Engineer: The target is a transcriptional repressor from Variovorax sp. PDC80, possibly just one domain: MRHAVRTRTDPRHVPLELEILAESARNRSVAKFFQRADRAIHEKIEGVVEAIPSARGLSAAELEATIDVIVAMSDGLVFRAVGNPKMNKEEVGKVMQRVVRFLVEDRKS

The starting design is a 69-residue minibinder: MEKERISKRSAKLLIYLFALFFGVEDPEEVAERKFEELIEEFGDSDEVSEELAEEVDKIFDEFLEKMKQ

Co-folded model of the target and the binder:
Amino acid sequence: MRHAVRTRTDPRHVPLELEILAESARNRSVAKFFQRADRAIHEKIEGVVEAIPSARGLSAAELEATIDVIVAMSDGLVFRAVGNPKMNKEEVGKVMQRVVRFLVEDRKS
Amino acid sequence: MEKERISKRSAKLLIYLFALFFGVEDPEEVAERKFEELIEEFGDSDEVSEELAEEVDKIFDEFLEKMKQ
């Protein structure tokens, strides 16, 4: 998570990510490429999560929703970088890592 | 991919997105290099193109395979 925070909030990258997202919203061809990239990332995360013993109790639907939440947090960093440019990236990364651990490892509530 | 058409600007954005999402080191530099190589092979047209989309699709596959390693 800490690597994703630094990458997704880098001032060099944020404007470009926002541009591709806006273009995806109004250009079907671009949206299809974006969706393929998103699916590939989702599958990579799925593979990592499935290797964790505590995650083996998740149904397919629960696993997919969990990964969507993880990805949503990471995607939201691009928006947060614009809204709060002085965001404490190190502390945000620690909190995000704790949330991911809860979703995958400590789900008993 | 089916018969998609994209512009050079969209191709550049997509190549950048692929480099960023698939975890290459210094994705801005890698994407710029890949884009420059693409437009040298392709010519000077700025119009939307099926051929550009096909080349971007190949670049996507290249990045995806690298990520799996």

How does it sit?

Analyst: Every structure and outcome here is computed, not measured. The binder's first helix lays L13, L14, L17, F18, F21 and F22 across target I20, F33, F34, A37 and I41. Its second helix reaches target R12 and H13, and its third runs past target F33, R36 and K44.

Engineer: Is D57A in the binder harmful or helpful?

Analyst: Neither, by prediction. This third-helix position loses its salt bridge to target R36 but still touches F33. Binder D61 also pairs with that arginine, which may cushion the loss. D57 stays.

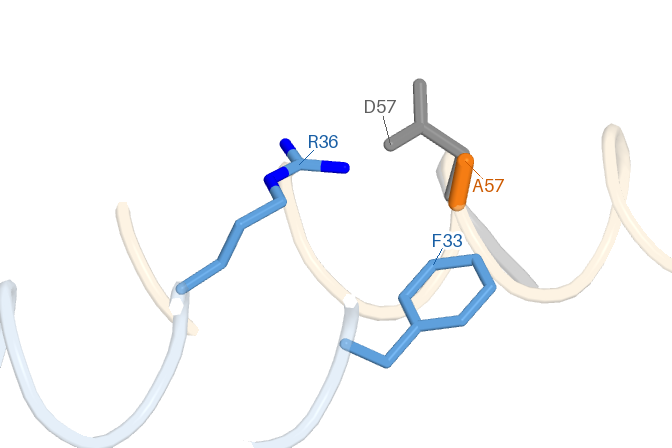
D57A beside target F33 and R36, with the old side chain gray, the new one orange and target residues blue. In every panel, a dashed line is a polar contact in that particular model; the text follows the consensus of the predictions, so the two can differ.

Engineer: Tell me whether the F21R variant gains or loses affinity.

Analyst: It gains a great deal of predicted affinity and becomes the working design. Phenylalanine lay against target F34, A37 and I41. Arginine keeps I41 and forms a salt bridge with target E17, which seems to outweigh having the target's positive R8 nearby.

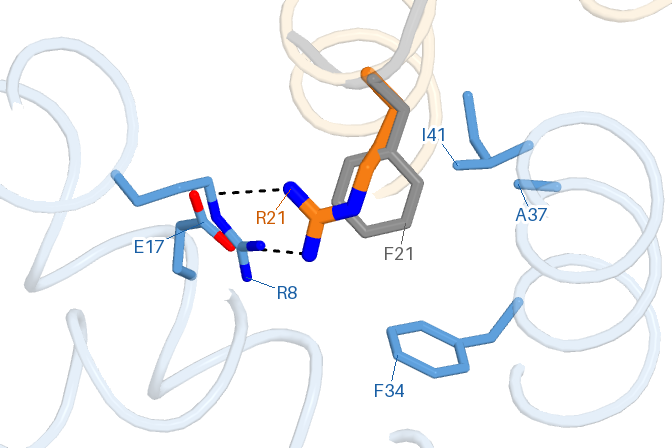
F21R with target R8, E17, F34, A37 and I41.

Engineer: What's the verdict on Y16F with E28I?

Analyst: Favourable: modelled binding improves, and both carry forward. Binder F16 keeps target L16 and adds H13. On the second helix, I28 trades a salt bridge to target R12 for packing against R12, H13 and L16. More nonpolar coverage may help, though neither substitution can be credited alone.

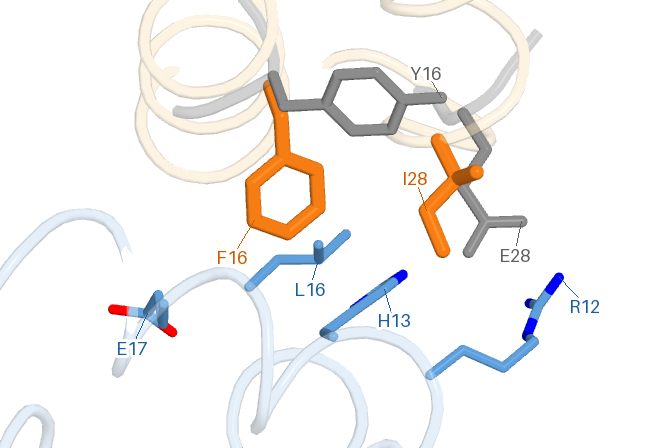
Y16F and E28I with target R12, H13, L16 and E17.

Engineer: How does R9K look for binding?

Analyst: Unremarkable, with predicted binding about unchanged. On the first helix, lysine keeps the salt bridge to target E19, while losing both the packing there and the proximity to the target's like-charged R26. R9 stays.

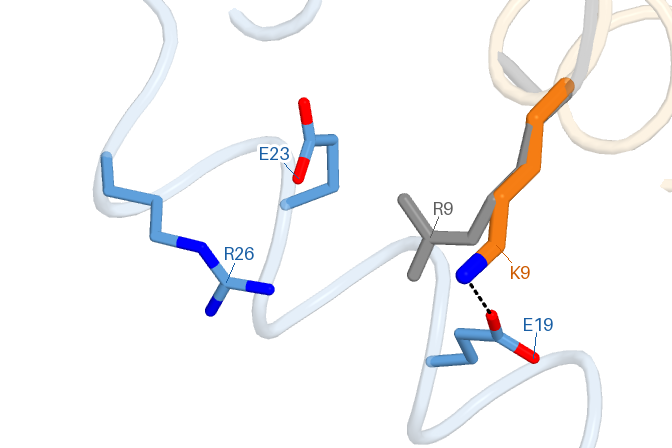
R9K with target E19, E23 and R26.

Engineer: Does E4Q hurt or help?

Analyst: Neither, in the model. This loop residue loses its salt bridge to target K32, still rests against S29 and K32, and adds F33. The exchange appears roughly even, and E4 remains.

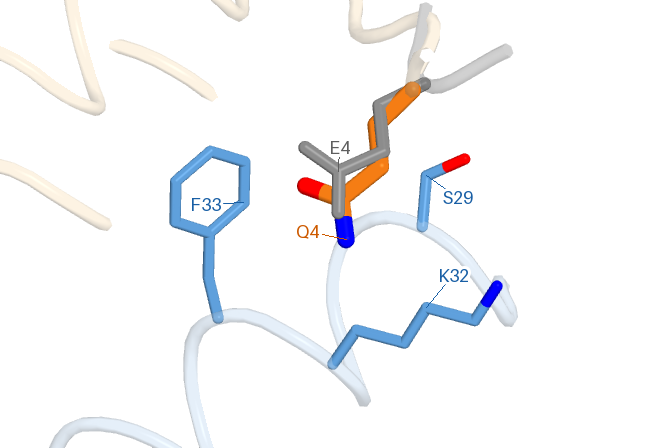
E4Q with target S29, K32 and F33.

Engineer: Does the design with L20Y and E25P gain or lose affinity?

Analyst: It gains predicted affinity and becomes the working design. Leucine, on the first helix, touched target T7, H13 and E17. Tyrosine keeps those, adds R8, and hydrogen-bonds to E17 and the T7 backbone. Those bonds plausibly help. Binder loop position 25 makes no lasting contact either way, but proline could contribute by stiffening the loop.

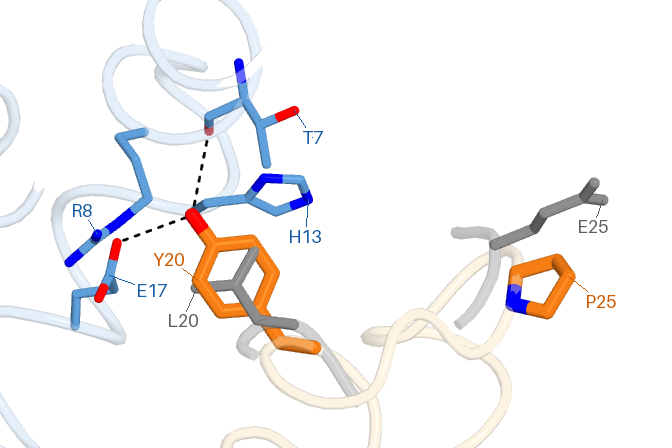
L20Y and E25P with target T7, R8, H13 and E17.

Engineer: What's the verdict on L14K?

Analyst: Unfavourable, with far weaker binding expected, so L14 stays. Leucine sits against target V30 and F33, whereas the lysine design cannot be placed reliably. Burying a charge on that nonpolar patch is the likely problem.

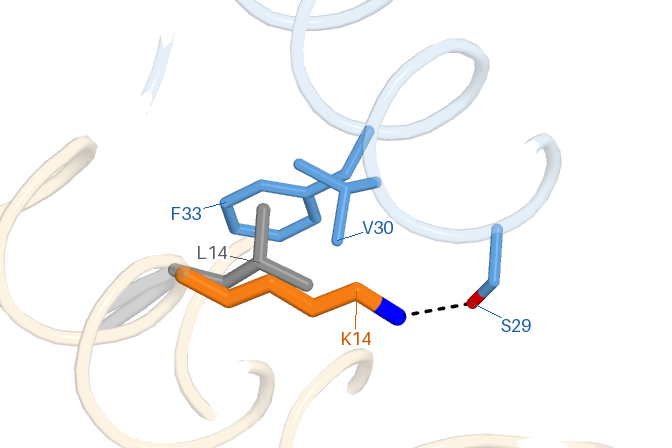
L14K with target S29, V30 and F33.

Engineer: How do R9V and L17A look together?

Analyst: Poor; computed binding deteriorates sharply, and neither is kept. Valine gives up arginine's salt bridges to target E19 and E23. Alanine still touches target I20 but falls short of F34, which leucine reached. Either loss, or both, could be responsible.

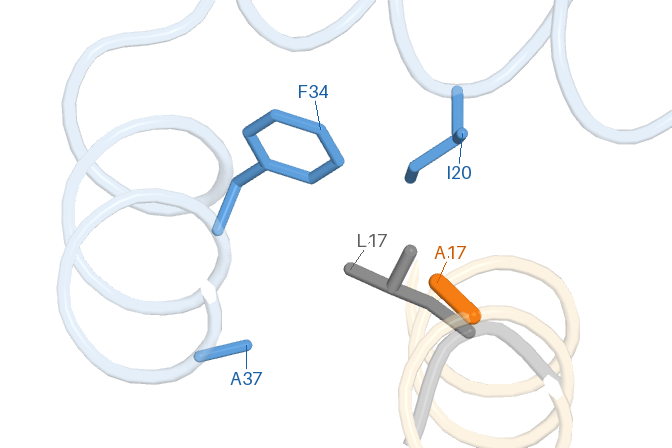
L17A with target I20, F34 and A37.

Engineer: Is S10R with F60W harmful or helpful?

Analyst: Very harmful, by prediction, so both are dropped. Binder S10 grazed target E23, N27 and V30, while binder F60 lay against target R36 and A37. No dependable arrangement emerges afterwards. The larger side chains may crowd the interface, but their effects cannot be separated.

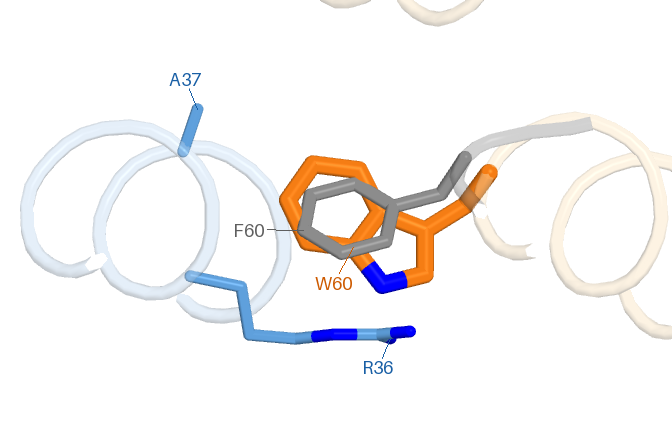
F60W with target R36 and A37.

Engineer: Tell me whether L14Q gains or loses affinity.

Analyst: It loses heavily in the model, and L14 is retained. Leucine's contact with target V30 and F33 again gives way to an uncertain placement. Glutamine is uncharged, so polarity itself seems unwelcome here.

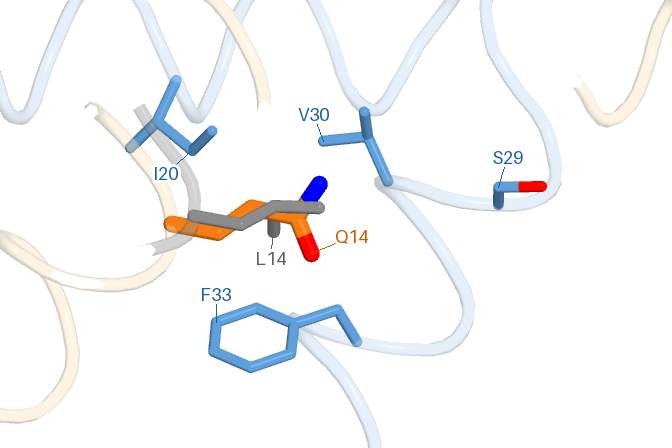
L14Q with target I20, S29, V30 and F33.

Engineer: What's the verdict on K12Y with R21F?

Analyst: Unfavourable, with much weaker predicted binding; neither carries forward. Binder K12 had no stable contact, and tyrosine only brushes target L16. Phenylalanine at 21 touches target A37 and I41 but forfeits the E17 salt bridge. That fits the earlier gain from F21R alone, though K12Y may also matter.

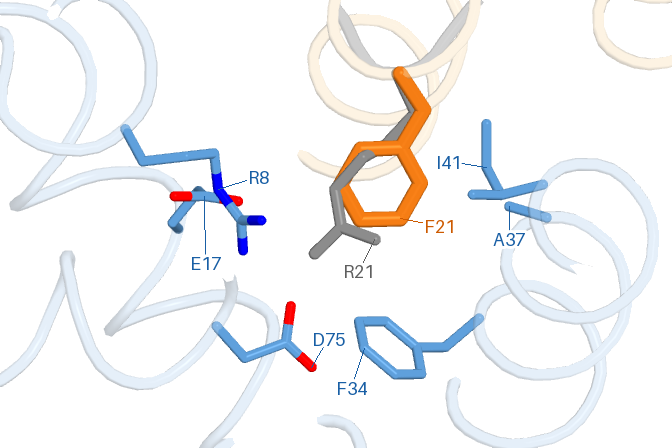
R21F with target R8, E17, F34, A37, I41 and D75.

Engineer: How does Y20E with M67Q look?

Analyst: Poor; modelled binding weakens, and the working design stands. Glutamate still touches target T7, but loses tyrosine's hydrogen bonds and puts a negative charge beside target E17. On the third helix, Q67 replaces packing against target K44 with a hydrogen bond. Repulsion is a plausible cause, but it isn't isolated.

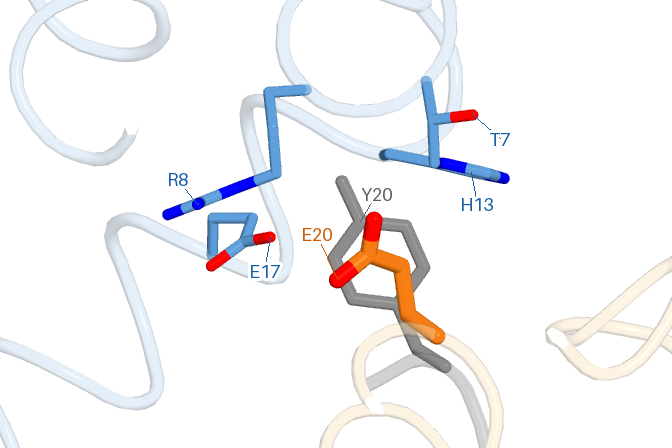
Y20E with target T7, R8, H13 and E17.

Engineer: Is L17Y harmful or helpful?

Analyst: Neither, the prediction suggests, so L17 stays. Tyrosine keeps target I20 and F34 and adds E17 and A37, while binder R21 switches its salt bridge from target E17 to D75. There seems to be room for a ring, without a net benefit.

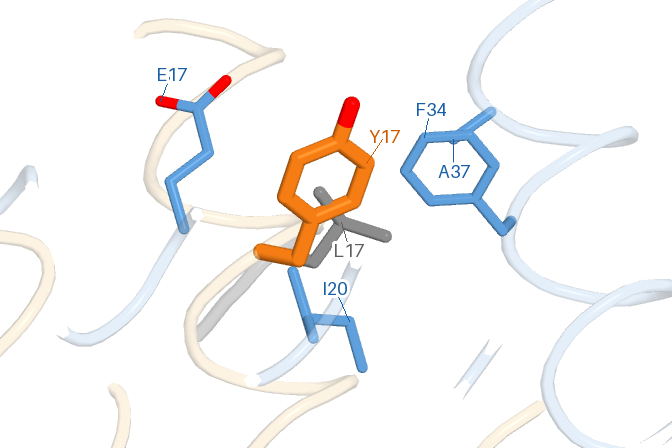
L17Y with target E17, I20, F34 and A37.

Engineer: Does R21Y with F22L gain or lose affinity?

Analyst: It loses a great deal of predicted affinity, and both are discarded. Tyrosine touches target A37 and I41, but offers E17 a hydrogen bond in place of a salt bridge. Binder F22 covered target A37, A40 and I41, whereas leucine only skims A40 and K44. Lost charge pairing and thinner packing may both count.

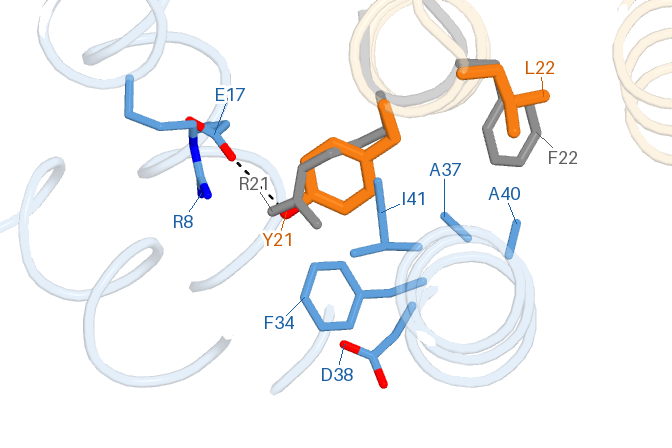
R21Y and F22L with target residues including E17, A37, A40 and I41.

Engineer: What's the verdict on R21K with F60L?

Analyst: Unfavourable, with far weaker computed binding, so neither stays. Lysine still touches target I41 near R8, but pairs with D75 instead of E17. Leucine at 60 meets target F33 rather than R36 and A37. Keeping a positive charge at 21 isn't enough in this combination, though the missing ring at 60 could be the cause.

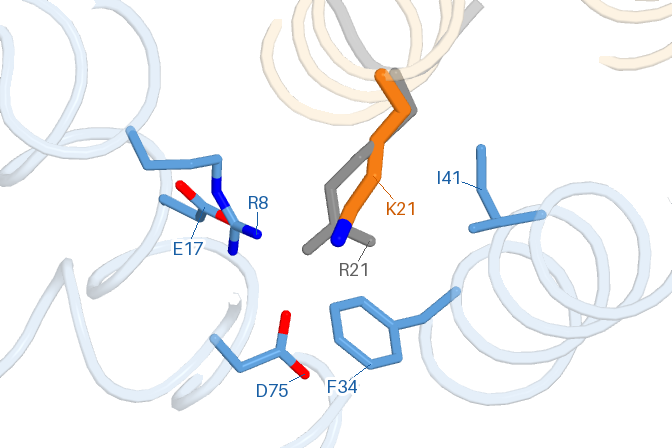
R21K with target R8, E17, F34, I41 and D75.

Engineer: How does L52V look for binding?

Analyst: Promising: predicted binding improves, and it is kept. Neither side chain at this third-helix position has a persistent target contact. Elsewhere, binder M1 gains target F33 and R36, binder I6 gains target S29, and binder R9 loses its contacts with target E19, E23 and R26. These shifts don't clearly explain the gain.

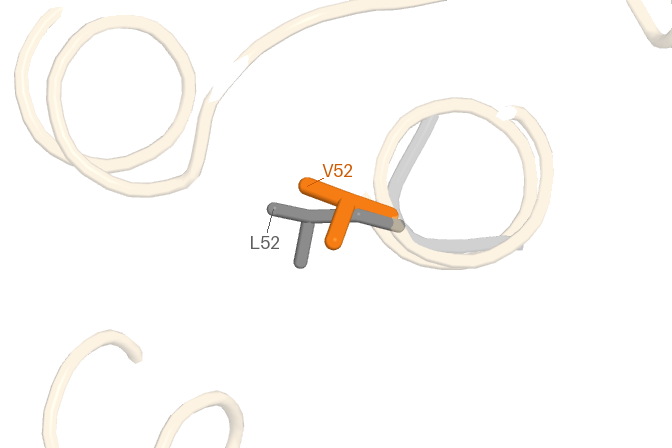
L52V, with no target residue near enough to draw.

Engineer: Which design comes out best overall?

Analyst: The one carrying Y16F, L20Y, F21R, E25P, E28I and L52V. Its interface is confidently modelled, and it is predicted to bind far better than the start: MEKERISKRSAKLLIFLFAYRFGVPDPIEVAERKFEELIEEFGDSDEVSEEVAEEVDKIFDEFLEKMKQ

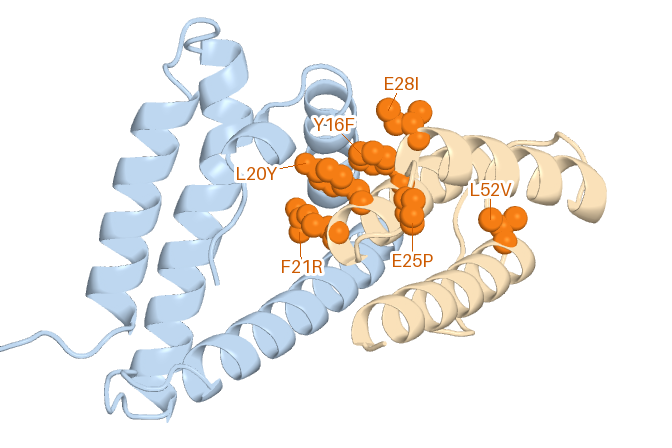
The final complex, with the target pale blue, the binder pale orange and the substituted side chains as orange spheres.

Engineer: What does this target want from a binder?

Analyst: The predictions favour a nonpolar centre with matched polar groups beside it. On the binder, that means leucine at 14 against target V30 and F33, and arginine at 21 within reach of target E17 or D75. Position 17 accepts leucine or tyrosine, both reaching target I20 and F34.

Paired substitutions suggest, less certainly, tyrosine at 20 for target T7 and E17, nonpolar residues at 16 and 28 over target H13 and L16, and phenylalanines at 22 and 60 around target A37. The salt bridges from binder positions 4 and 57 each look dispensable.

The predictions argue most clearly against polar residues at 14. They also disfavour the combinations that put an acid at 20, remove arginine from 21, shrink 17 or 22, or enlarge 10 and 60 together.